# Designing a nanobody against an Ada metal-binding domain, mutation by mutation

The target is the Ada DNA repair metal-binding domain-containing protein from Alphaproteobacteria (possibly just one domain of it).

Target sequence: MLPEADELYASLALRDGRFDGLAFVCVATTGIFCKMTCPARTPLRRNAAFRTTAAECRAAGFRACKRCRPV

Starting nanobody, numbered sequentially along the chain: EVQLVESGGGLVQPGGSLRLSCAASGFTFSDYAMSWVRQAPGKGLEWVSYIGLKPDGTNYADSVKGRFTISRDNSKNTLYLQMNSLRAEDTASYYCARFSISTLGPDVWGQGTLVTVSS

The predicted pose of the binder on its target:
């Protein structure tokens, strides 16, 4: 079970790796999903959602980031 | 009142093209990602395409990739789906949907427009 989205966002913003492999971020502006450690620019909080599997992200219409290659 | 109204559906031969439009009202269109979702007769919902807040932030289901193009015109509050090389399998009601990032899915739907691909 993942913690609240605000905690996940803080971990993403820090790139601290706590949830790498356990969560993915879906970015509304670009339509990509990324590893929690992706080197790309951190999205605004309101444009980020978090899920535990790549399949959930793809089902919602997001594609894998070509930079961090979460799958 | 938040509304999405689709148009442009109809009967088309295999290999043909159609352009669907979705007129949005009652909300700030440019603040929302948008999706097209379809439902073939007697089947469940199938996600078709996504467009993010940035116009090049587009995604497609594998079944339509290379044949369908999603686009948006924020000045006209309109979402589009250009459908080329249509196949019988594309026969469905096509729904425009406003995407909610907080639920990671549609929160407002149109009434749908029927596309029938038949010889």
């Amino acid at each position: 079970m993942l913690p609240e989205a605000d905690e996940l966002y803080a971990s993403l913003a820090l790139r601290d790796g706590r949830f790498d492999g356990l969560a993915f971020v879906c970015v509304a502006t670009t339509g990509i999903f990324c590893k929690m450690t992706c080197p790309a620019r951190t999205p605004l909080r309101r444009n980020a959602a978090f899920r535990t599997t790549a399949a959930e992200c793809r089902a919602a219409g997001f594609r894998a980031c070509k930079r961090c290659r979460p799958v | 009142e938040v509304q999405l109204v689709e148009s442009g559906g109809g009967l088309v031969q295999p290999g043909g093209s159609l352009r669907l439009s979705c007129a949005a009202s009652g909300f700030t269109f440019s603040d929302y990602a948008m999706s097209w979702v379809r439902q073939a007769p007697g089947k469940g919902l199938e996600w078709v395409s996504y467009i993010g807040l940035k116009p090049d932030g587009t995604n497609y289901a594998d079944s339509v990739k290379g044949r369908f193009t999603i686009s948006r015109d924020n000045s006209k509050n309109t979402l589009y789906l250009q459908m080329n090389s249509l196949r019988a399998e594309d026969t469905a009601s096509y729904y425009c949907a406003r995407f909610s990032i907080s639920t990671l899915g549609p929160d407002v739907w149109g009434q749908g427009t029927l596309v029938t691909v038949s010889s």

Nobody measured binding here: the structures and the effects described below are all output from a structure prediction model.

## CDR2 and CDR3: positions 50, 101 and 103

The first design carried Y50K/I101L/T103R, one mutation in the nanobody's CDR2 and two in its CDR3. It ranked far worse than the starting nanobody, which therefore stayed as the template. In the template, the Y50 side chain hydrogen-bonded to the backbone of target A28 and lay against G31 and F62. I101 sat among target residues A28, A48 and A49, and the backbone of T103 hydrogen-bonded to target R51. With the three mutations the model could no longer place the nanobody reliably, so no replacement contacts can be read. One plausible contributor is T103R, which put a positive charge near the target's own positively charged R51, but the three changes were never separated.

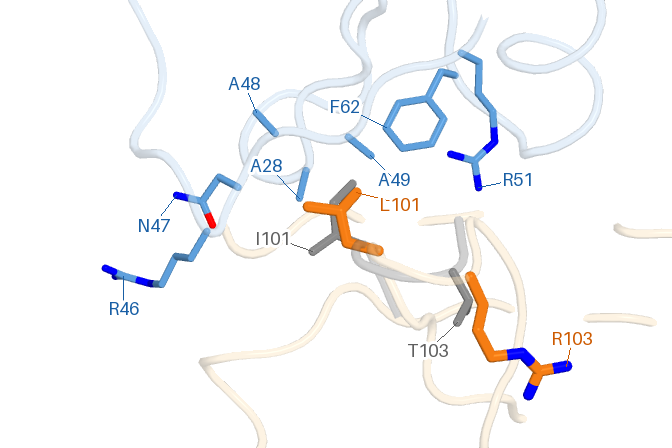
Close-up of I101L and T103R, with the old side chains in gray, the new ones in orange and target residues, including A28, A48, A49 and R51, in blue. Each close-up shows one of several predicted models, with close polar atoms joined by dashes; only those that persist from model to model count as bonds in the text.

## CDR3: position 104

The next design made a single CDR3 mutation, L104F. It ranked better, and F104 became part of the template. The original leucine touched target residues C26, R51, A60 and F62. The phenylalanine kept all four and added A49, while the backbone hydrogen bond from the nanobody's T103 to target R51 disappeared. The likely reason for the gain is size: a larger, aromatic side chain can cover more of this mostly nonpolar patch, and that seems to have outweighed the lost hydrogen bond.

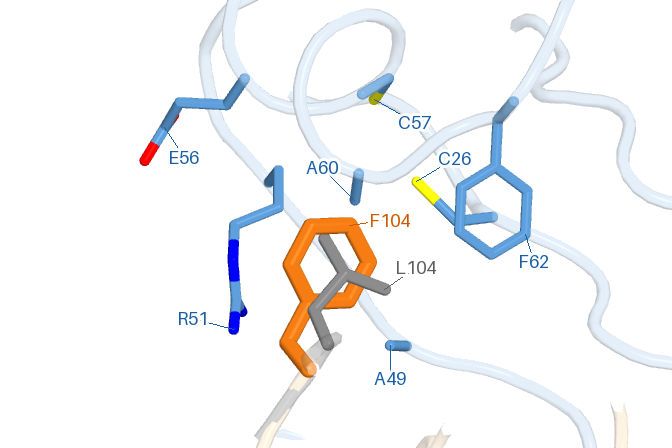
Close-up of L104F with target residues C26, A49, R51, A60 and F62.

## CDR2: positions 50, 53 and 54

Y50Q/L53I/K54Q changed three CDR2 residues at once. The modelled interaction got stronger, and all three mutations were carried forward. Y50 had hydrogen-bonded through its side chain to the backbone of target A28 and rested on G31, G61 and F62. Q50 gave up those contacts for a side-chain hydrogen bond to the backbone of A60. At position 53 the backbone pairing with target T29 remained and a second pairing, with A28, appeared; the isoleucine side chain also touched both residues. Q54 kept the backbone hydrogen bond that K54 had made with T29 and added side-chain contact with that threonine. The extra contacts at 53 and 54 may explain the improvement, but the gain belongs to the trio, since none of the three was tested alone.

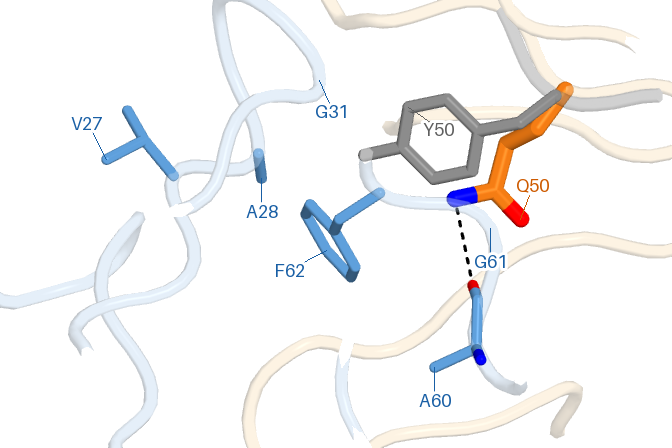
Close-up of Y50Q with target residues A28, G31, A60, G61 and F62.

## CDR2 and CDR3 together: positions 50 to 57 and 99 to 104

I53N/G57L/F104D spanned both loops. This design was computed to be far less favorable than the template, and none of its mutations was kept. I53 had been paired with target A28 and T29 through its backbone, G57 had only slight contact with T30 and R63, and F104 had been surrounded by C26, A49, R51, A60 and F62. None of these contacts could be confirmed afterwards, because the predicted pose was no longer trustworthy. F104D is a reasonable suspect, as it swapped a large nonpolar ring for a small charged group, though this design alone can't prove it.

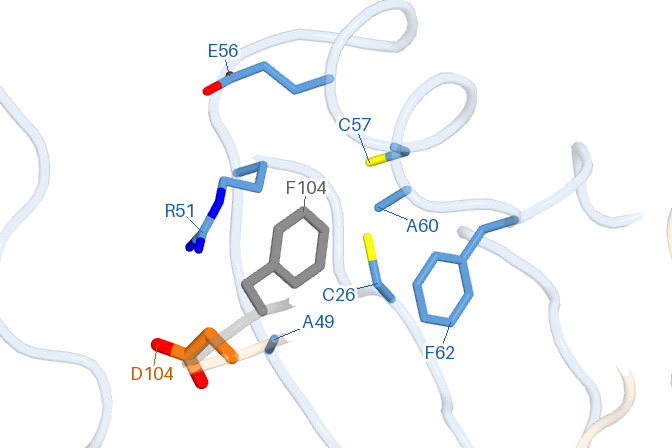
Close-up of F104D laid onto the earlier design's pose, with target residues C26, A49, R51, A60 and F62.

G57S/F99L/F104N came next, again with one CDR2 mutation and two in CDR3. It ranked far worse, so the template did not change. F99 had been in contact with target A60 and F62, and F104 with those two plus C26, A49 and R51. Both phenylalanines were replaced at once, and the model lost its grip on where the nanobody sits. The probable cost is the loss of two aromatic side chains from neighboring nonpolar ground; the share owed to each, or to G57S, is unknown.

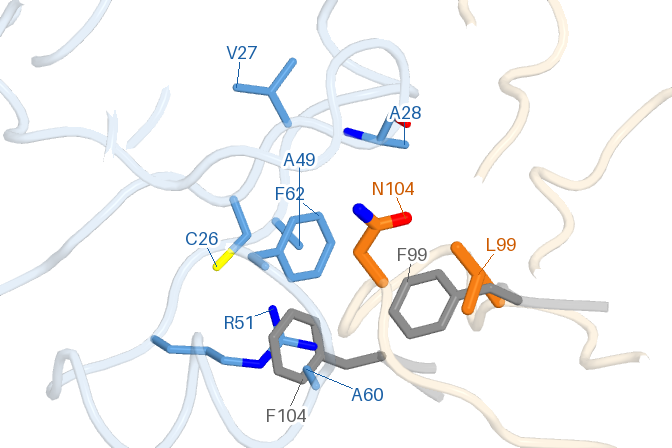
Close-up of F104N and F99L with target residues C26, A49, R51, A60 and F62.

Q50I/G52N/I101F followed. The modelled interaction became much weaker, and the template stood. Q50 had been hydrogen-bonding to the backbone of target A60, a contact that an isoleucine side chain cannot make. G52 had only brushed against A28 and T29, while I101 had been lying against N47, A48 and A49. No dependable pose came out for the mutant, so it isn't possible to say whether the missing hydrogen bond, the asparagine at 52 or the bulkier ring at 101 mattered most.

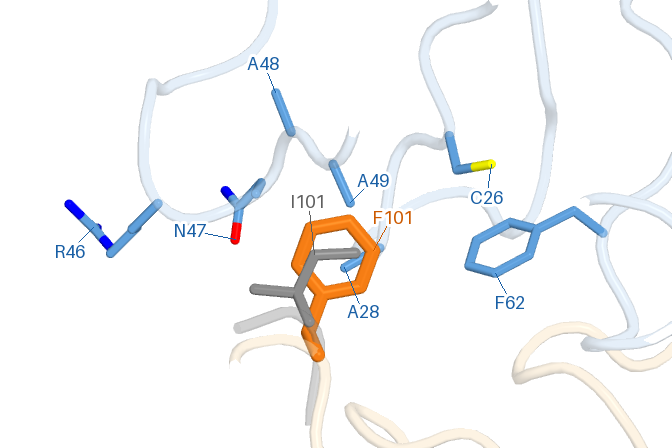
Close-up of I101F with target residues A28, N47, A48, A49 and F62.

## CDR2: position 52

G52S was tried alone. It ranked better than the template and was carried forward. Glycine has no side chain to offer, and G52 had made only light contact with target A28 and T29. The serine side chain hydrogen-bonded to the backbone of T29 and also touched T30. There was a price elsewhere in CDR2: I53 lost its backbone pairing with T29, and N59 lost its hydrogen bonds to the backbone of G31 and to R63. The new polar contact is the likeliest source of the gain, although a simple tally of hydrogen bonds would not have predicted it.

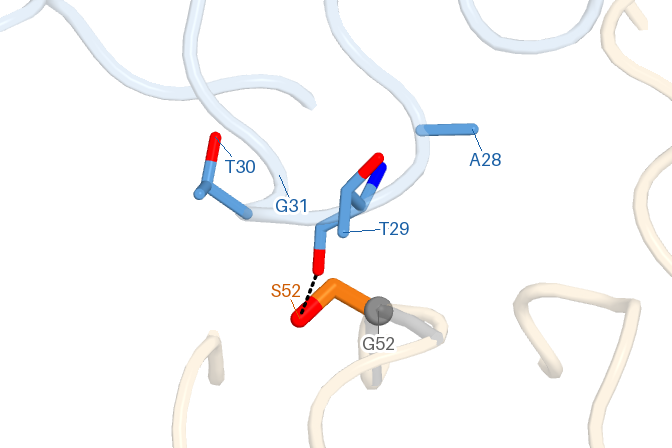
Close-up of G52S with target residues A28, T29, T30 and G31.

## CDR2 and CDR3 again: positions 50 to 57 and 99 to 104

Q54T/F99M/I101E combined one CDR2 mutation with two in CDR3. It was computed to be strongly unfavorable, and the template was retained. Q54 had been paired with target T29 through its backbone, F99 had covered A60 and F62, and I101 had been nestled against A28, N47, A48, A49 and F62. The model gave no reliable arrangement for the mutant. I101E may have weighed heavily, since it placed a negative charge where a nonpolar side chain had been touching alanines, but Q54T and F99M changed at the same time.

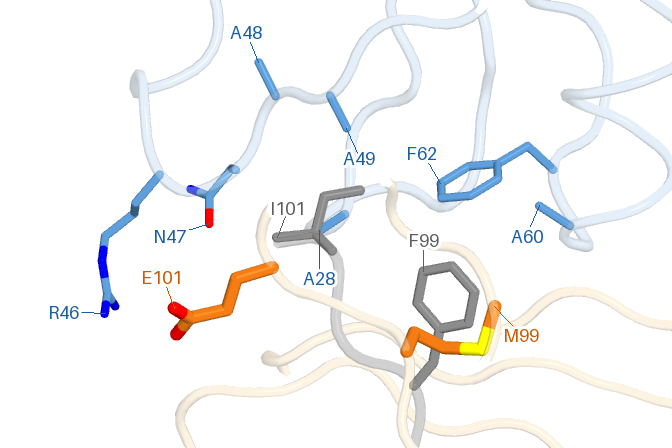
Close-up of I101E and F99M with target residues A28, N47, A48, A49, A60 and F62.

S52D/G57K/F104Y was the next combination. It ranked far worse, leaving S52, G57 and F104 in place. S52 had held the backbone of target T29 through its side chain, G57 had sat loosely near T30 and R63, and F104 had kept its five neighbors, C26, A49, R51, A60 and F62. None of this survived in a form the model was sure of. G57K would bring a positive charge toward target R63, which is also positive, and that may have hurt. Tyrosine at 104 can't be judged from this result, because it came with two other changes.

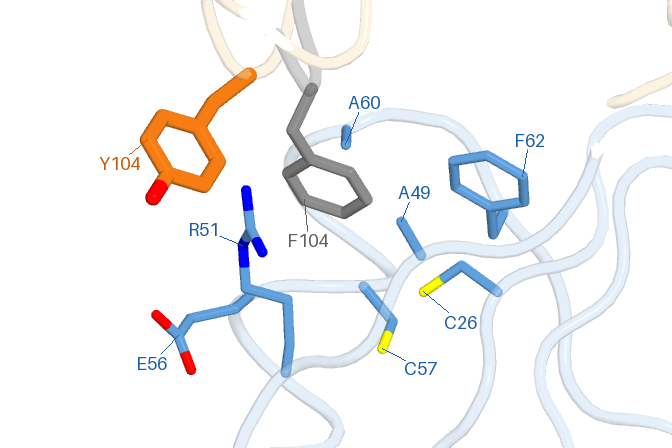
Close-up of F104Y laid onto the earlier design's pose, with target residues C26, A49, R51, A60 and F62.

Q50T/S52N/F99V then altered two CDR2 positions and one in CDR3. The modelled interaction weakened greatly, and the template held. Before the change, the side chains of Q50 and S52 hydrogen-bonded to the backbones of target A60 and T29 respectively, while F99 pressed against A60 and F62. Afterwards the placement was too uncertain to interpret. Threonine is shorter than glutamine and valine is smaller than phenylalanine, so lost reach may be part of the story, with no way here to divide the blame.

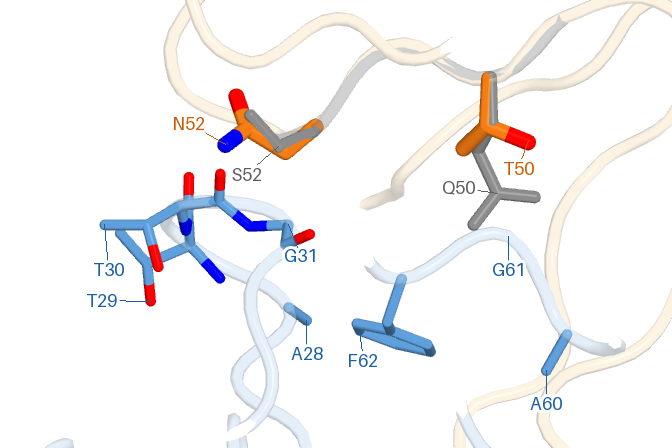
Close-up of S52N and Q50T laid onto the earlier design's pose, with target residues A28, T29, T30, A60 and G61.

S52A/F99L/I101T also ranked far worse, and it too was dropped. This time the predicted pose could be read. A52 still touched target T30 but lost the hydrogen bond to T29. L99 had no lasting contact with the target, where F99 had met A60 and F62. T101 did little more than graze R46, having given up all five of isoleucine's neighbors. F104, though unmutated, let go of R51 and A60 and moved onto A28. Two hydrogen bonds appeared, from the Q50 side chain to the backbone of G61 and from the T103 backbone to R51, yet they did not compensate. The smaller side chains at 99 and 101 probably left much of the nonpolar surface uncovered.

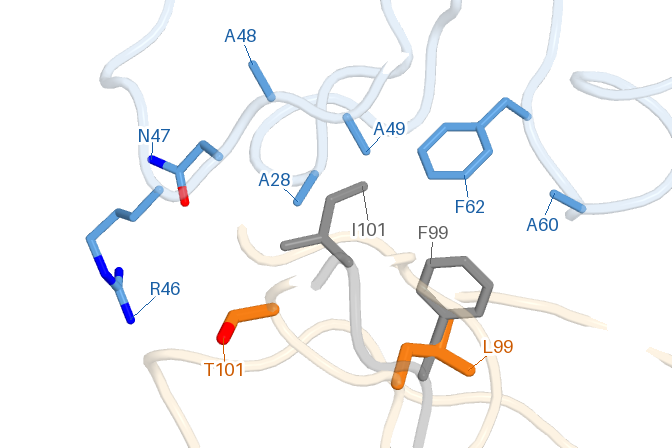
Close-up of I101T and F99L with target residues A28, R46, N47, A48, A49, A60 and F62.

## CDR3, position by position: 99, 101, 104 and 105

G105S was a single mutation next to F104. It ranked about the same as the template, which was left unchanged. Neither the glycine nor the serine made any steady contact with the target, which fits the flat result.

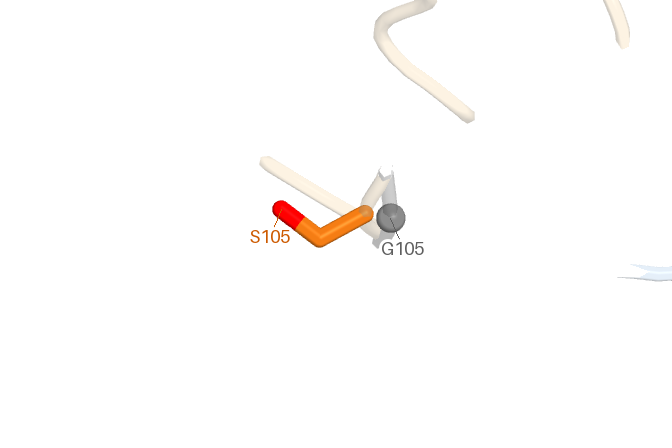
Close-up of G105S, where no target residue is close enough to be drawn.

I101Q was also tested alone. It was computed to be highly unfavorable, so I101 stayed. The contacts by themselves would not have suggested this. Q101 still touched target A28, N47 and A49, and its side chain gained hydrogen bonds to the backbones of C26 and N47. What it lost was contact with A48 and F62. A likely reason is that a polar side chain pays a penalty for being buried against nonpolar residues, and the new hydrogen bonds did not repay it.

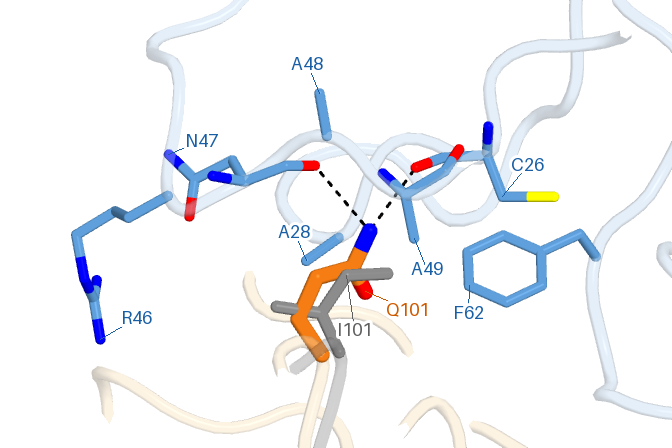
Close-up of I101Q with target residues C26, A28, N47, A48, A49 and F62.

F104D returned, this time without companions. It ranked far worse, and F104 remained in the template. The phenylalanine's contacts with target C26, A49, R51, A60 and F62 had no trustworthy successor. Aspartate is small and charged, a poor substitute for an aromatic ring on a mostly nonpolar patch, and the nearby positive charge of R51 evidently did not rescue it in the model. This single change was enough to undo the predicted interface.

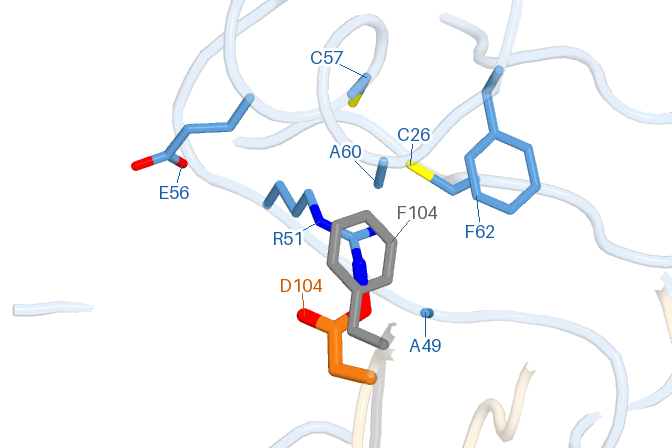
Close-up of F104D with target residues C26, A49, R51, A60 and F62.

G57T/F99Y/I101V made gentler-looking swaps in both loops. Even so, the modelled interaction was much weaker, and the template was kept. F99 had been in contact with target A60 and F62, I101 with A28, N47, A48, A49 and F62, and G57 only faintly with T30 and R63. No firm pose emerged for the mutant. F99Y adds a polar hydroxyl and I101V trims a little bulk, either of which could matter, but the contacts don't show which mutation was responsible.

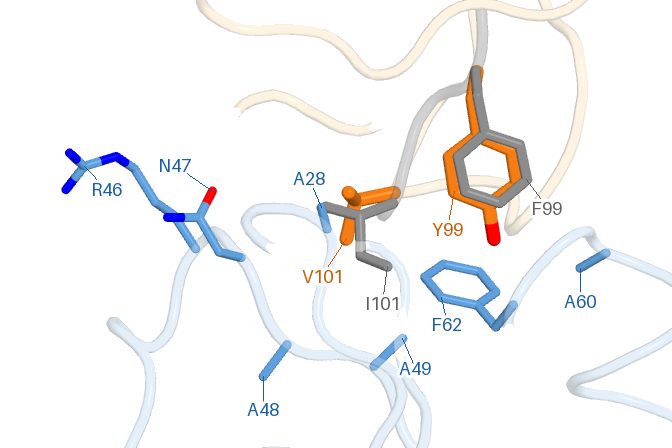
Close-up of I101V and F99Y laid onto the earlier design's pose, with target residues A28, N47, A48, A49, A60 and F62.

F104Q put an uncharged polar side chain at 104, with nothing else altered. It ranked far worse, and the template kept its phenylalanine. The model could not settle on a pose, so the old contacts with target C26, A49, R51, A60 and F62 can't be traced. Because glutamine carries no charge, charge alone can't explain the trouble with polar replacements here; losing the nonpolar ring is the simpler inference.

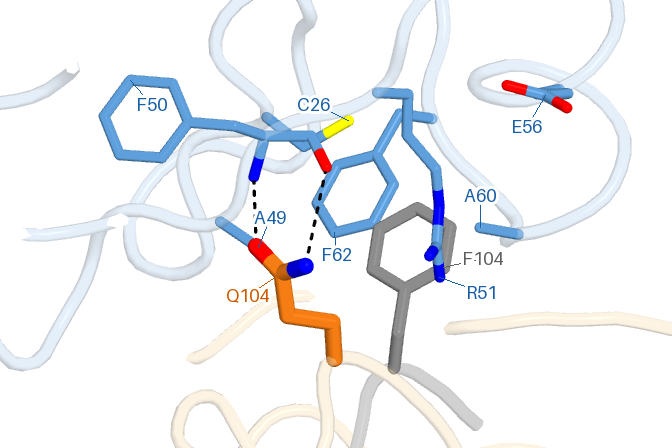
Close-up of F104Q with target residues C26, A49, R51, A60 and F62.

F99V changed only position 99. It was computed to be strongly unfavorable, and F99 was retained. Valine is nonpolar like phenylalanine, but smaller and not aromatic. The template's contacts with target A60 and F62 could not be recovered with any confidence, which suggests that being nonpolar is not sufficient at this position and that size or aromaticity counts too.

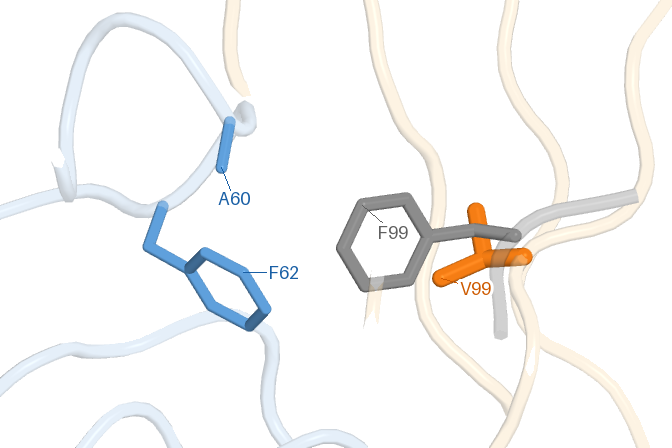
Close-up of F99V with target residues A60 and F62.

## The best design

The overall best was the template as it stood after G52S. It carries Y50Q/G52S/L53I/K54Q/L104F and ranked far better than the starting nanobody, with a confidently predicted interface.

Best design: EVQLVESGGGLVQPGGSLRLSCAASGFTFSDYAMSWVRQAPGKGLEWVSQISIQPDGTNYADSVKGRFTISRDNSKNTLYLQMNSLRAEDTASYYCARFSISTFGPDVWGQGTLVTVSS

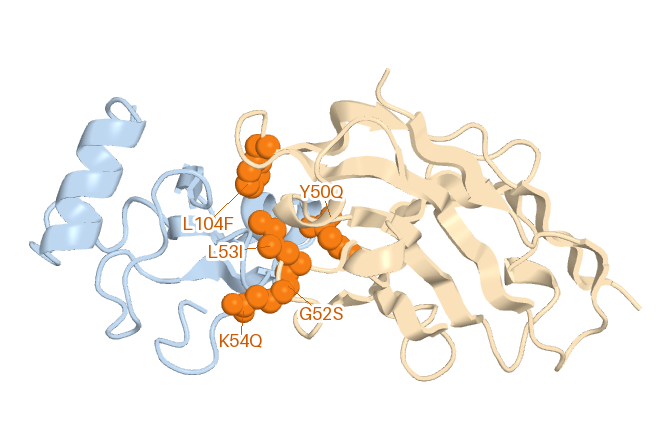
The whole final complex, with the target in pale blue, the nanobody in pale orange and the side chains that differ from the start as orange spheres.

## What this target wants from a binder

The predictions favor a nonpolar core in CDR3, built from F99, I101 and F104. Position 104 has the clearest case: phenylalanine outranked leucine, while aspartate and glutamine each failed alone. Asparagine and tyrosine failed only in company, so tyrosine in particular remains open. At 99 the model favors phenylalanine, with valine alone a large step down; leucine, methionine and tyrosine were never isolated. At 101, isoleucine suits the surface around target A28, A48 and A49. Glutamine was clearly unfavorable there even with added hydrogen bonds, whereas leucine, phenylalanine, valine, threonine and glutamate were seen only in combinations.

CDR2 seems to want something different: modest polar side chains that reach the target's backbone, along with backbone pairing to A28 and T29. S52 is the best supported, having improved the ranking by itself. Q50, I53 and Q54 are favored as a set, and their separate contributions are unknown. The nanobody's W47 and N59 also touch the target around G61, but neither was varied.

The predictions advise against polar or charged replacements at 101 and 104, and against shrinking F99 to valine. Added positive charge near target R51 or R63 looks risky, though it was tried only alongside other mutations. Position 57 is unresolved for the same reason, and position 105 appears to tolerate serine without benefit.